How can a small protein grip a surface where greasy side chains sit among charges of both signs? This site on the bacterial plasmid maintenance system killer protein posed that problem across its helices and adjoining loops. Burying nonpolar surface is generally favorable, but taking water away from a charge carries a cost.

The target sequence was: MILSFKDKETESFYHSGKSKVFPQEIQKRALLKLDALSYATNTKDLKAPPSNHLEKLSGNLQGFYNILINAKYRIIFKFDTNAYEVSILDYH

The starting minibinder, 69 residues long, was: DDAIVFEYEHLVGDKLRAVTAVFFPNNKVLFVYVFLADEDEKGDLERFEVKDEKHAKEIAEEFREMIKQ

A model of the two together, with the target as the first chain:
Amino acid sequence: MILSFKDKETESFYHSGKSKVFPQEIQKRALLKLDALSYATNTKDLKAPPSNHLEKLSGNLQGFYNILINAKYRIIFKFDTNAYEVSILDYH
Amino acid sequence: DDAIVFEYEHLVGDKLRAVTAVFFPNNKVLFVYVFLADEDEKGDLERFEVKDEKHAKEIAEEFREMIKQ
Repeated sequence: MILSFKDKETESFYHSGKSKVFPQEIQKRALLKLDALSYATNTKDLKAPPSNHLEKLSGNLQGFYNILINAKYRIIFKFDTNAYEVSILDYH
Repeated sequence: DDAIVFEYEHLVGDKLRAVTAVFFPNNKVLFVYVFLADEDEKGDLERFEVKDEKHAKEIAEEFREMIKQ
């Protein structure tokens, strides 16, 4: 399960299934990846598919992991048995 | 609960097609990720409620046959 979100827009999107902020074309894929994240009990569960590009982040996001939604958007999260501080970010 | 992963690949010329199916046994849910390099890398992602691992594998194998077409 997802224990918490880093921002209100991601939280509202996860619970309602829609967003006025995130591009419409990513919303189905983003929700399904958040859904899969909610079932994970170990970060190794997120190594598949390879297109997730599961990585541990550094710098200002030290302690976070990311998985990609597409070339432009990603999900960042912390993980301890469950995901927490979850956020959708655009990737420049 | 550890996910169970089914992975299949197929080449159409030099273009990769792949299926990655991720099954969560405790939740009885399967996620199927389809990658088609010869179709602008548009990936399909589908969620299935499944009965067990055998049912999950049957669905994954249907996608395996689909990418060979």

The binder faced the site with four strands and nearby loops. Each step edited the best design so far, which we'll call the baseline. All structures and binding outcomes were computed, so treat them as plausible estimates rather than measurements.

## Step 1

The variant taking binder Tyr33 to Glu behaved in the model as an improved binder. On strand 3, tyrosine had rested against target Pro49. Glutamate kept that contact and added a salt bridge to target Arg29 and a hydrogen bond to Ser51, suggesting that a carboxylate suited this polar spot. This became the baseline.

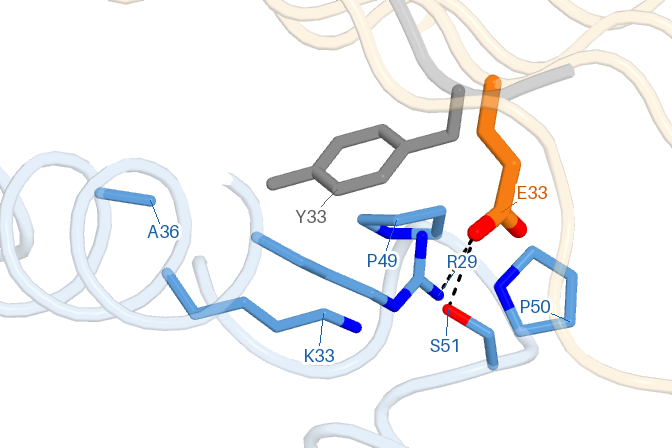
Tyr33 to Glu, with the old side chain gray, the new one orange, and target residues, including Arg29, Pro49 and Ser51, blue. Throughout, dashed lines are the polar contacts of just the one model drawn; a bond that most other predictions lack is treated as absent in the text.

## Step 2

Note that Val22 to Pro with Phe31 to Ile was expected to weaken the complex greatly. Valine had touched target Ala48, and phenylalanine had covered target Leu32, Asp35, Ala36 and Tyr39. No reliable pose emerged. Proline lacks a backbone NH and may have disrupted strand 2, though neither edit was isolated.

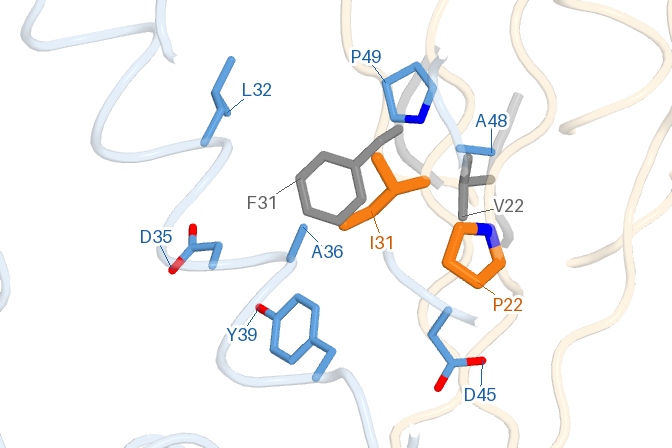
Val22 to Pro and Phe31 to Ile, overlaid on the earlier pose near target Leu32, Tyr39 and Ala48.

## Step 3

From what the model said, Phe31 to Met, Asp40 to Pro and Glu41 to Arg likely enhanced binding. Methionine covered the same helical patch as phenylalanine, while the two loop positions had no lasting target contact before or after. The contacts left the gain unexplained. All three edits joined the baseline.

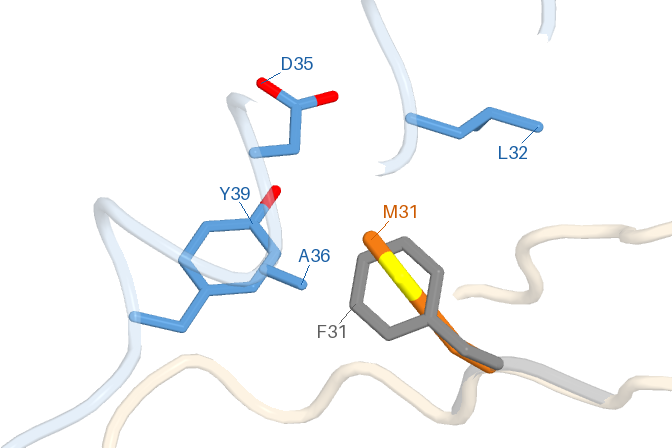
Phe31 to Met beside target Leu32, Asp35, Ala36 and Tyr39.

## Step 4

With Asp2 to His, Ala3 to Ile and Phe24 to Leu included, the binder was predicted to fall far below the baseline. Aspartate had paired with target Lys44, alanine's backbone had hydrogen-bonded to target Asp45, and phenylalanine had covered target Ala36 and Tyr39. The variant could not be placed reliably, leaving the cause open.

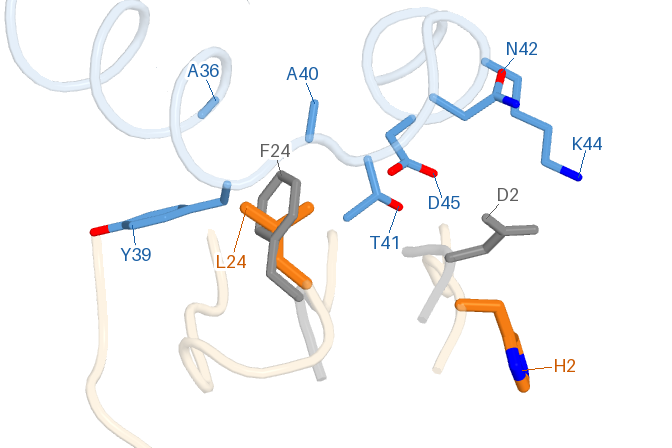
Asp2 to His and Phe24 to Leu, overlaid on the earlier pose near target Tyr39 and Lys44.

## Step 5

Think of Val5 to Trp as a large downgrade to predicted binding. Both side chains reached target Ala48 from strand 1. The indole found no new partner and was perhaps too bulky for the space.

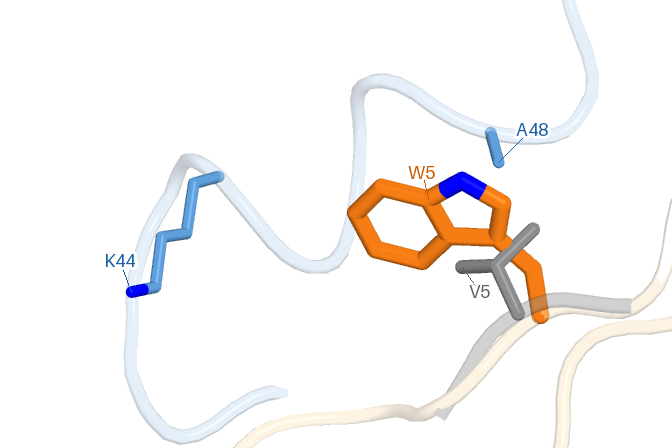
Val5 to Trp beside target Lys44 and Ala48.

## Step 6

The short version for Val22 to Phe with Leu45 to Phe: much worse predicted binding. Valine had met target Ala48, while leucine, on strand 4, had lain against target Leu32 and Lys33. Either ring might have crowded the interface, but there was no trustworthy pose to check.

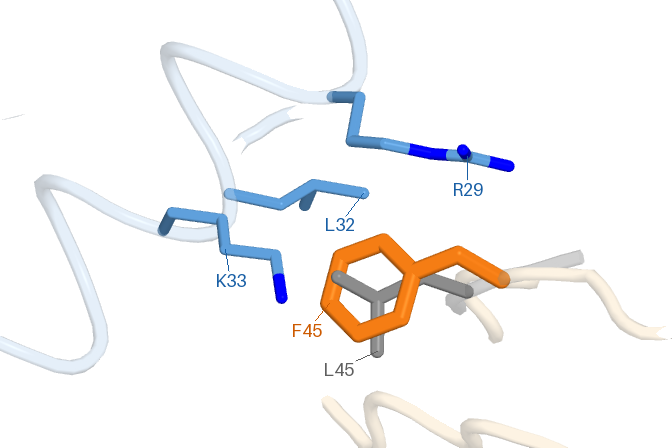
Leu45 to Phe beside target Arg29, Leu32 and Lys33.

## Step 7

The variant combining Asp2 to Lys and Val22 to Leu was modelled as a severely compromised binder. Lysine lost the salt bridge to target Lys44 and only grazed Asp45, while leucine reached target Pro49 as well as Ala48. Charge reversal, added bulk or both could have been responsible.

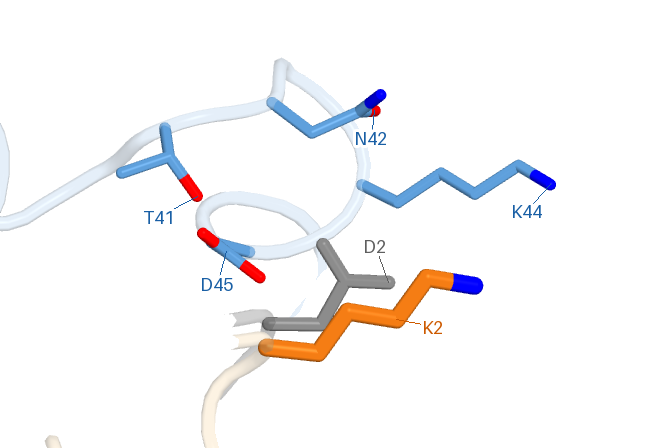
Asp2 to Lys beside target Lys44 and Asp45.

## Step 8

Phe24 to Gly with Arg47 to Pro was expected to weaken the complex sharply. The edits removed the ring against target Ala36 and Tyr39, and the arginine that touched target Leu32 and paired with Asp35. The pose was uncertain, but glycine and proline both tend to destabilize strands.

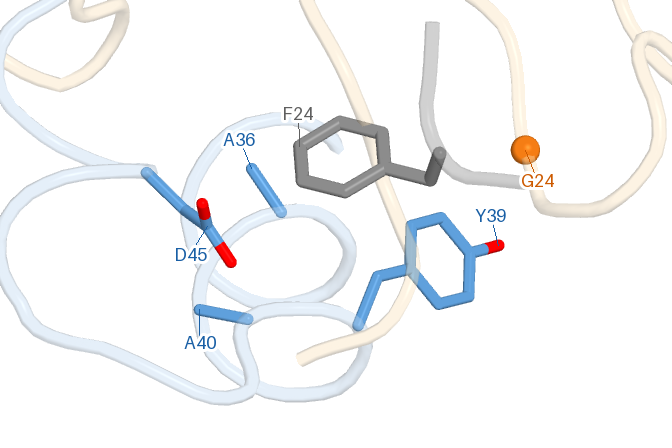
Phe24 to Gly, overlaid on the earlier pose near target Ala36 and Tyr39.

## Step 9

According to the model, returning Met31 to Phe likely diminished binding. Both residues contacted target Leu32, Asp35, Ala36 and Tyr39. This reversal isolated a benefit from methionine, whose flexible chain may have followed the helix better than a rigid ring. Methionine stayed.

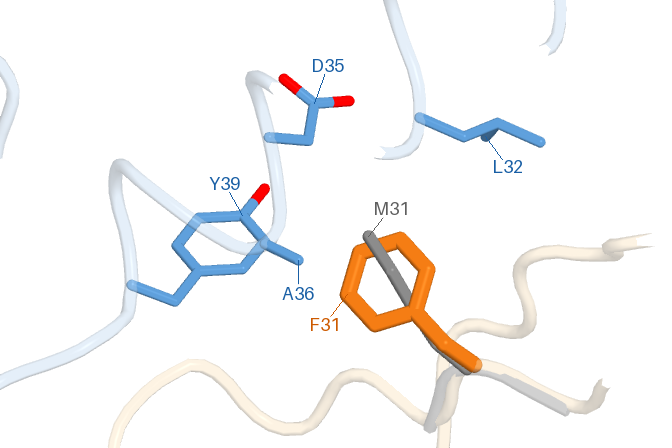
Met31 to Phe beside target Leu32, Asp35, Ala36 and Tyr39.

## Step 10

Carrying Asp2 to Pro, Ala3 to Lys and Glu46 to Arg, the binder was predicted to underperform the baseline badly. Lysine gained a salt bridge to target Asp45, and position 46, previously disengaged, brushed target Leu32. But the bridge to target Lys44 vanished, as did binder Asp1's backbone hydrogen bond to target Thr41. Those losses plausibly outweighed the gains.

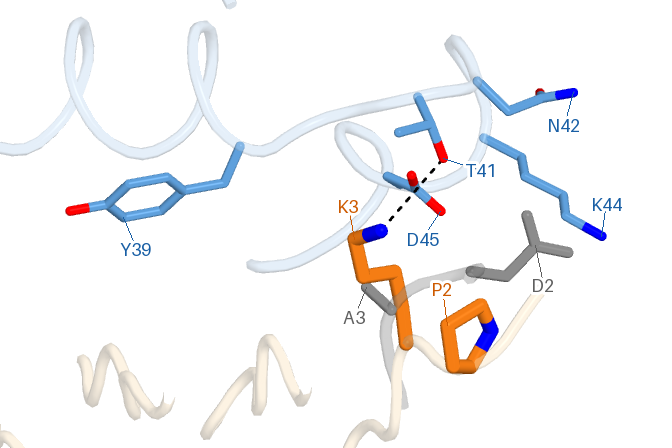
Asp2 to Pro and Ala3 to Lys beside target Thr41, Lys44 and Asp45.

## Step 11

Think of Asp2 to Glu with Arg47 to Lys as a major downgrade to computed binding. Both edits preserved the charges that had paired with target Lys44 and Asp35, yet no dependable complex emerged. Side-chain geometry apparently mattered at one or both positions.

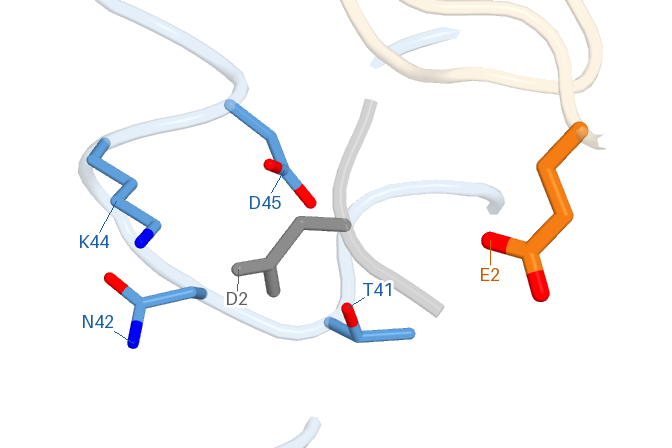
Asp2 to Glu, overlaid on the earlier pose near target Lys44 and Asp45.

## Step 12

The short version for Arg47 to Met: worse predicted binding. Methionine kept the contact with target Leu32 and reached Tyr39, but lost the Asp35 bridge. Binder Arg41 picked up target Leu68, while binder Met31 lost target Asp35 and Tyr39. That disturbance of Met31 may have been the real cost.

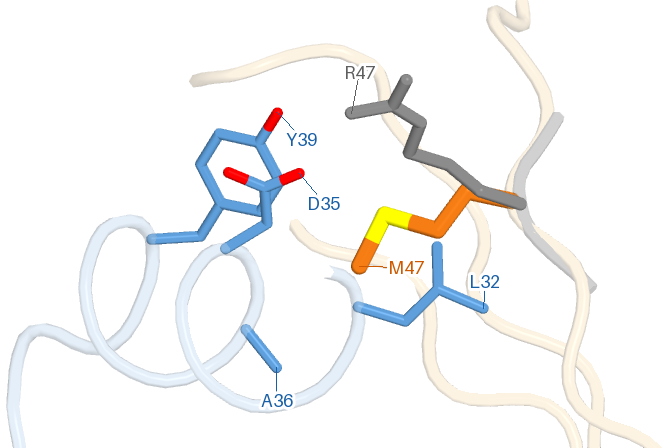
Arg47 to Met beside target Leu32, Asp35 and Tyr39.

## Step 13

The variant with Asp2 to Asn, Val22 to Met and Asn27 to Ile behaved in the model as a far poorer binder. Asparagine lost the bridge to target Lys44, methionine added target Pro49, and isoleucine retained target Tyr39. Binder Phe24 and Met31 also lost target Ala36 and Asp35, respectively, hinting at a wider shift in packing.

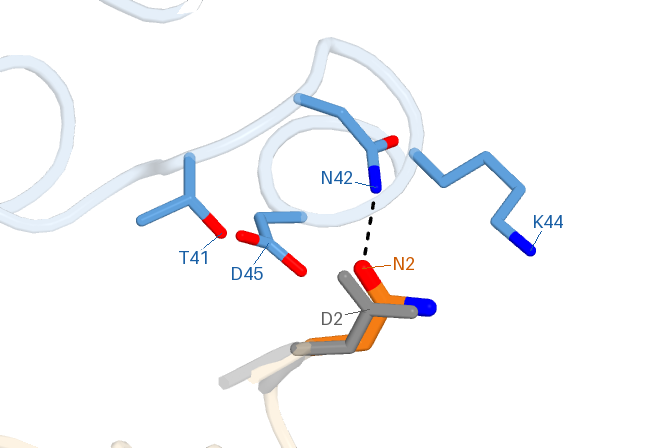
Asp2 to Asn beside target Thr41, Asn42, Lys44 and Asp45.

## Step 14

Note that Asn27 to His was expected to leave the complex about as strong. Either loop residue leaned on target Tyr39, and a new salt bridge from binder Asp44 to target Lys28 brought no evident benefit. The baseline kept asparagine.

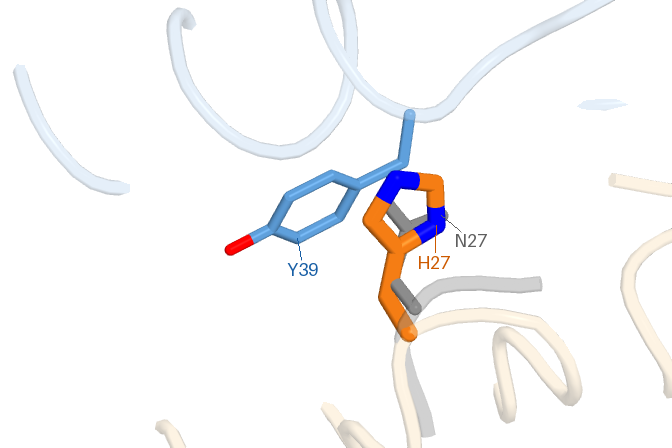
Asn27 to His beside target Tyr39.

## Step 15

From what the model said, Phe35 to Tyr with Arg47 to Ala likely enhanced binding. Neither ring at binder position 35 steadily touched the target, while alanine gave up the bridge to target Asp35 and only skimmed Leu32. The contacts did not explain the gain, but that bridge was evidently dispensable here. Both edits entered the baseline.

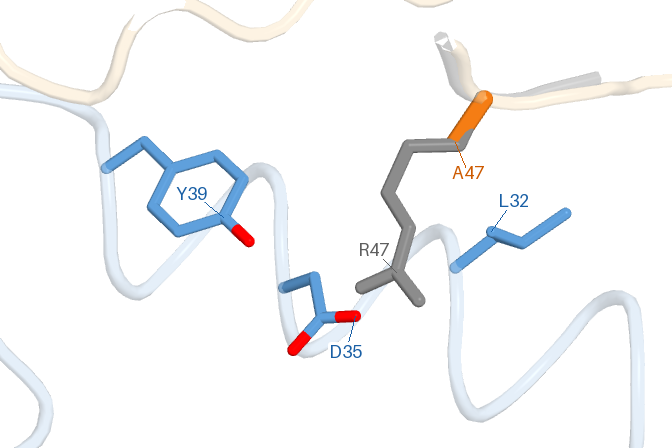
Arg47 to Ala beside target Leu32, Asp35 and Tyr39.

## Step 16

With Glu33 to Asp included, the binder was predicted to track the baseline closely. The shorter acid kept the contacts with target Arg29, Pro49 and Ser51, and binder Glu46 gained a bridge to target Lys28. The carboxylate seemed to matter more than its reach. Glutamate stayed.

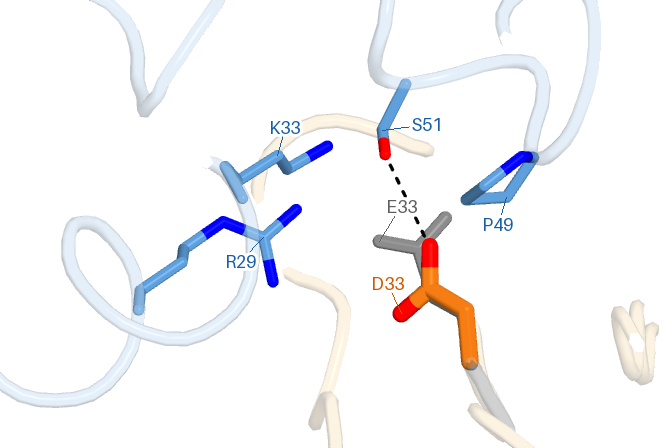
Glu33 to Asp beside target Arg29, Pro49 and Ser51.

## Step 17

Think of Val5 to Phe, Glu33 to Ile and Ala47 to Ile as a steep downgrade to predicted binding. They removed the acid serving target Arg29 and Ser51 and added bulk near target Ala48 and Leu32. With three edits and no credible pose, the cause remained unresolved, and the baseline stood.

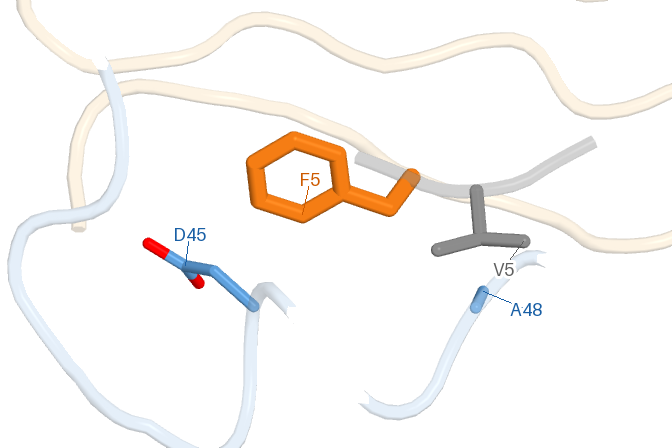
Val5 to Phe, overlaid on the earlier pose near target Asp45 and Ala48.

## What the predictions favored

The best design came from step 15 and ranked far above the start. It carried Phe31 to Met, Tyr33 to Glu, Phe35 to Tyr, Asp40 to Pro, Glu41 to Arg and Arg47 to Ala.

Its sequence was: DDAIVFEYEHLVGDKLRAVTAVFFPNNKVLMVEVYLADEPRKGDLEAFEVKDEKHAKEIAEEFREMIKQ

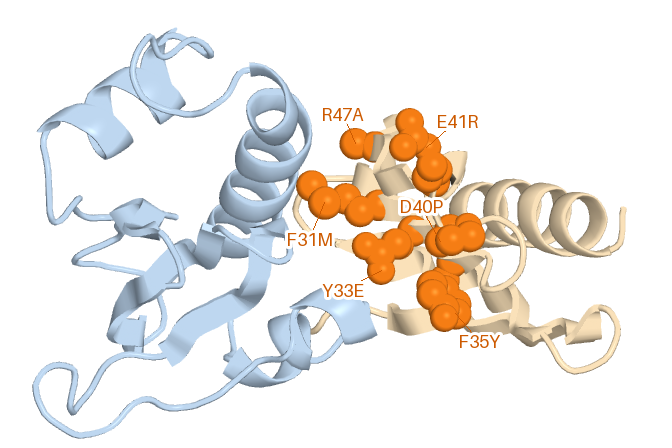
The final complex, with the target pale blue, the binder pale orange, and side chains differing from the start as orange spheres.

The predictions most clearly favored an acid at binder position 33, facing target Arg29 and Ser51, and methionine at 31, against the target helix from Leu32 to Tyr39. Binder Phe24, Val29 and Leu45 supplied nonpolar packing alongside, while compact Val5, Thr20 and Val22 covered target Ala48 through Pro50. Binder Asp2 paired with target Lys44, flanked by backbone hydrogen bonds. Binder position 27 accepted asparagine or histidine, and 47 could be alanine, at least alongside Tyr35.

The predictions disfavored tryptophan at binder position 5 and methionine at 47. On less direct evidence, from combined edits, they also argued against replacing binder Asp2, enlarging Val22, shrinking Phe24 or putting proline into the strands.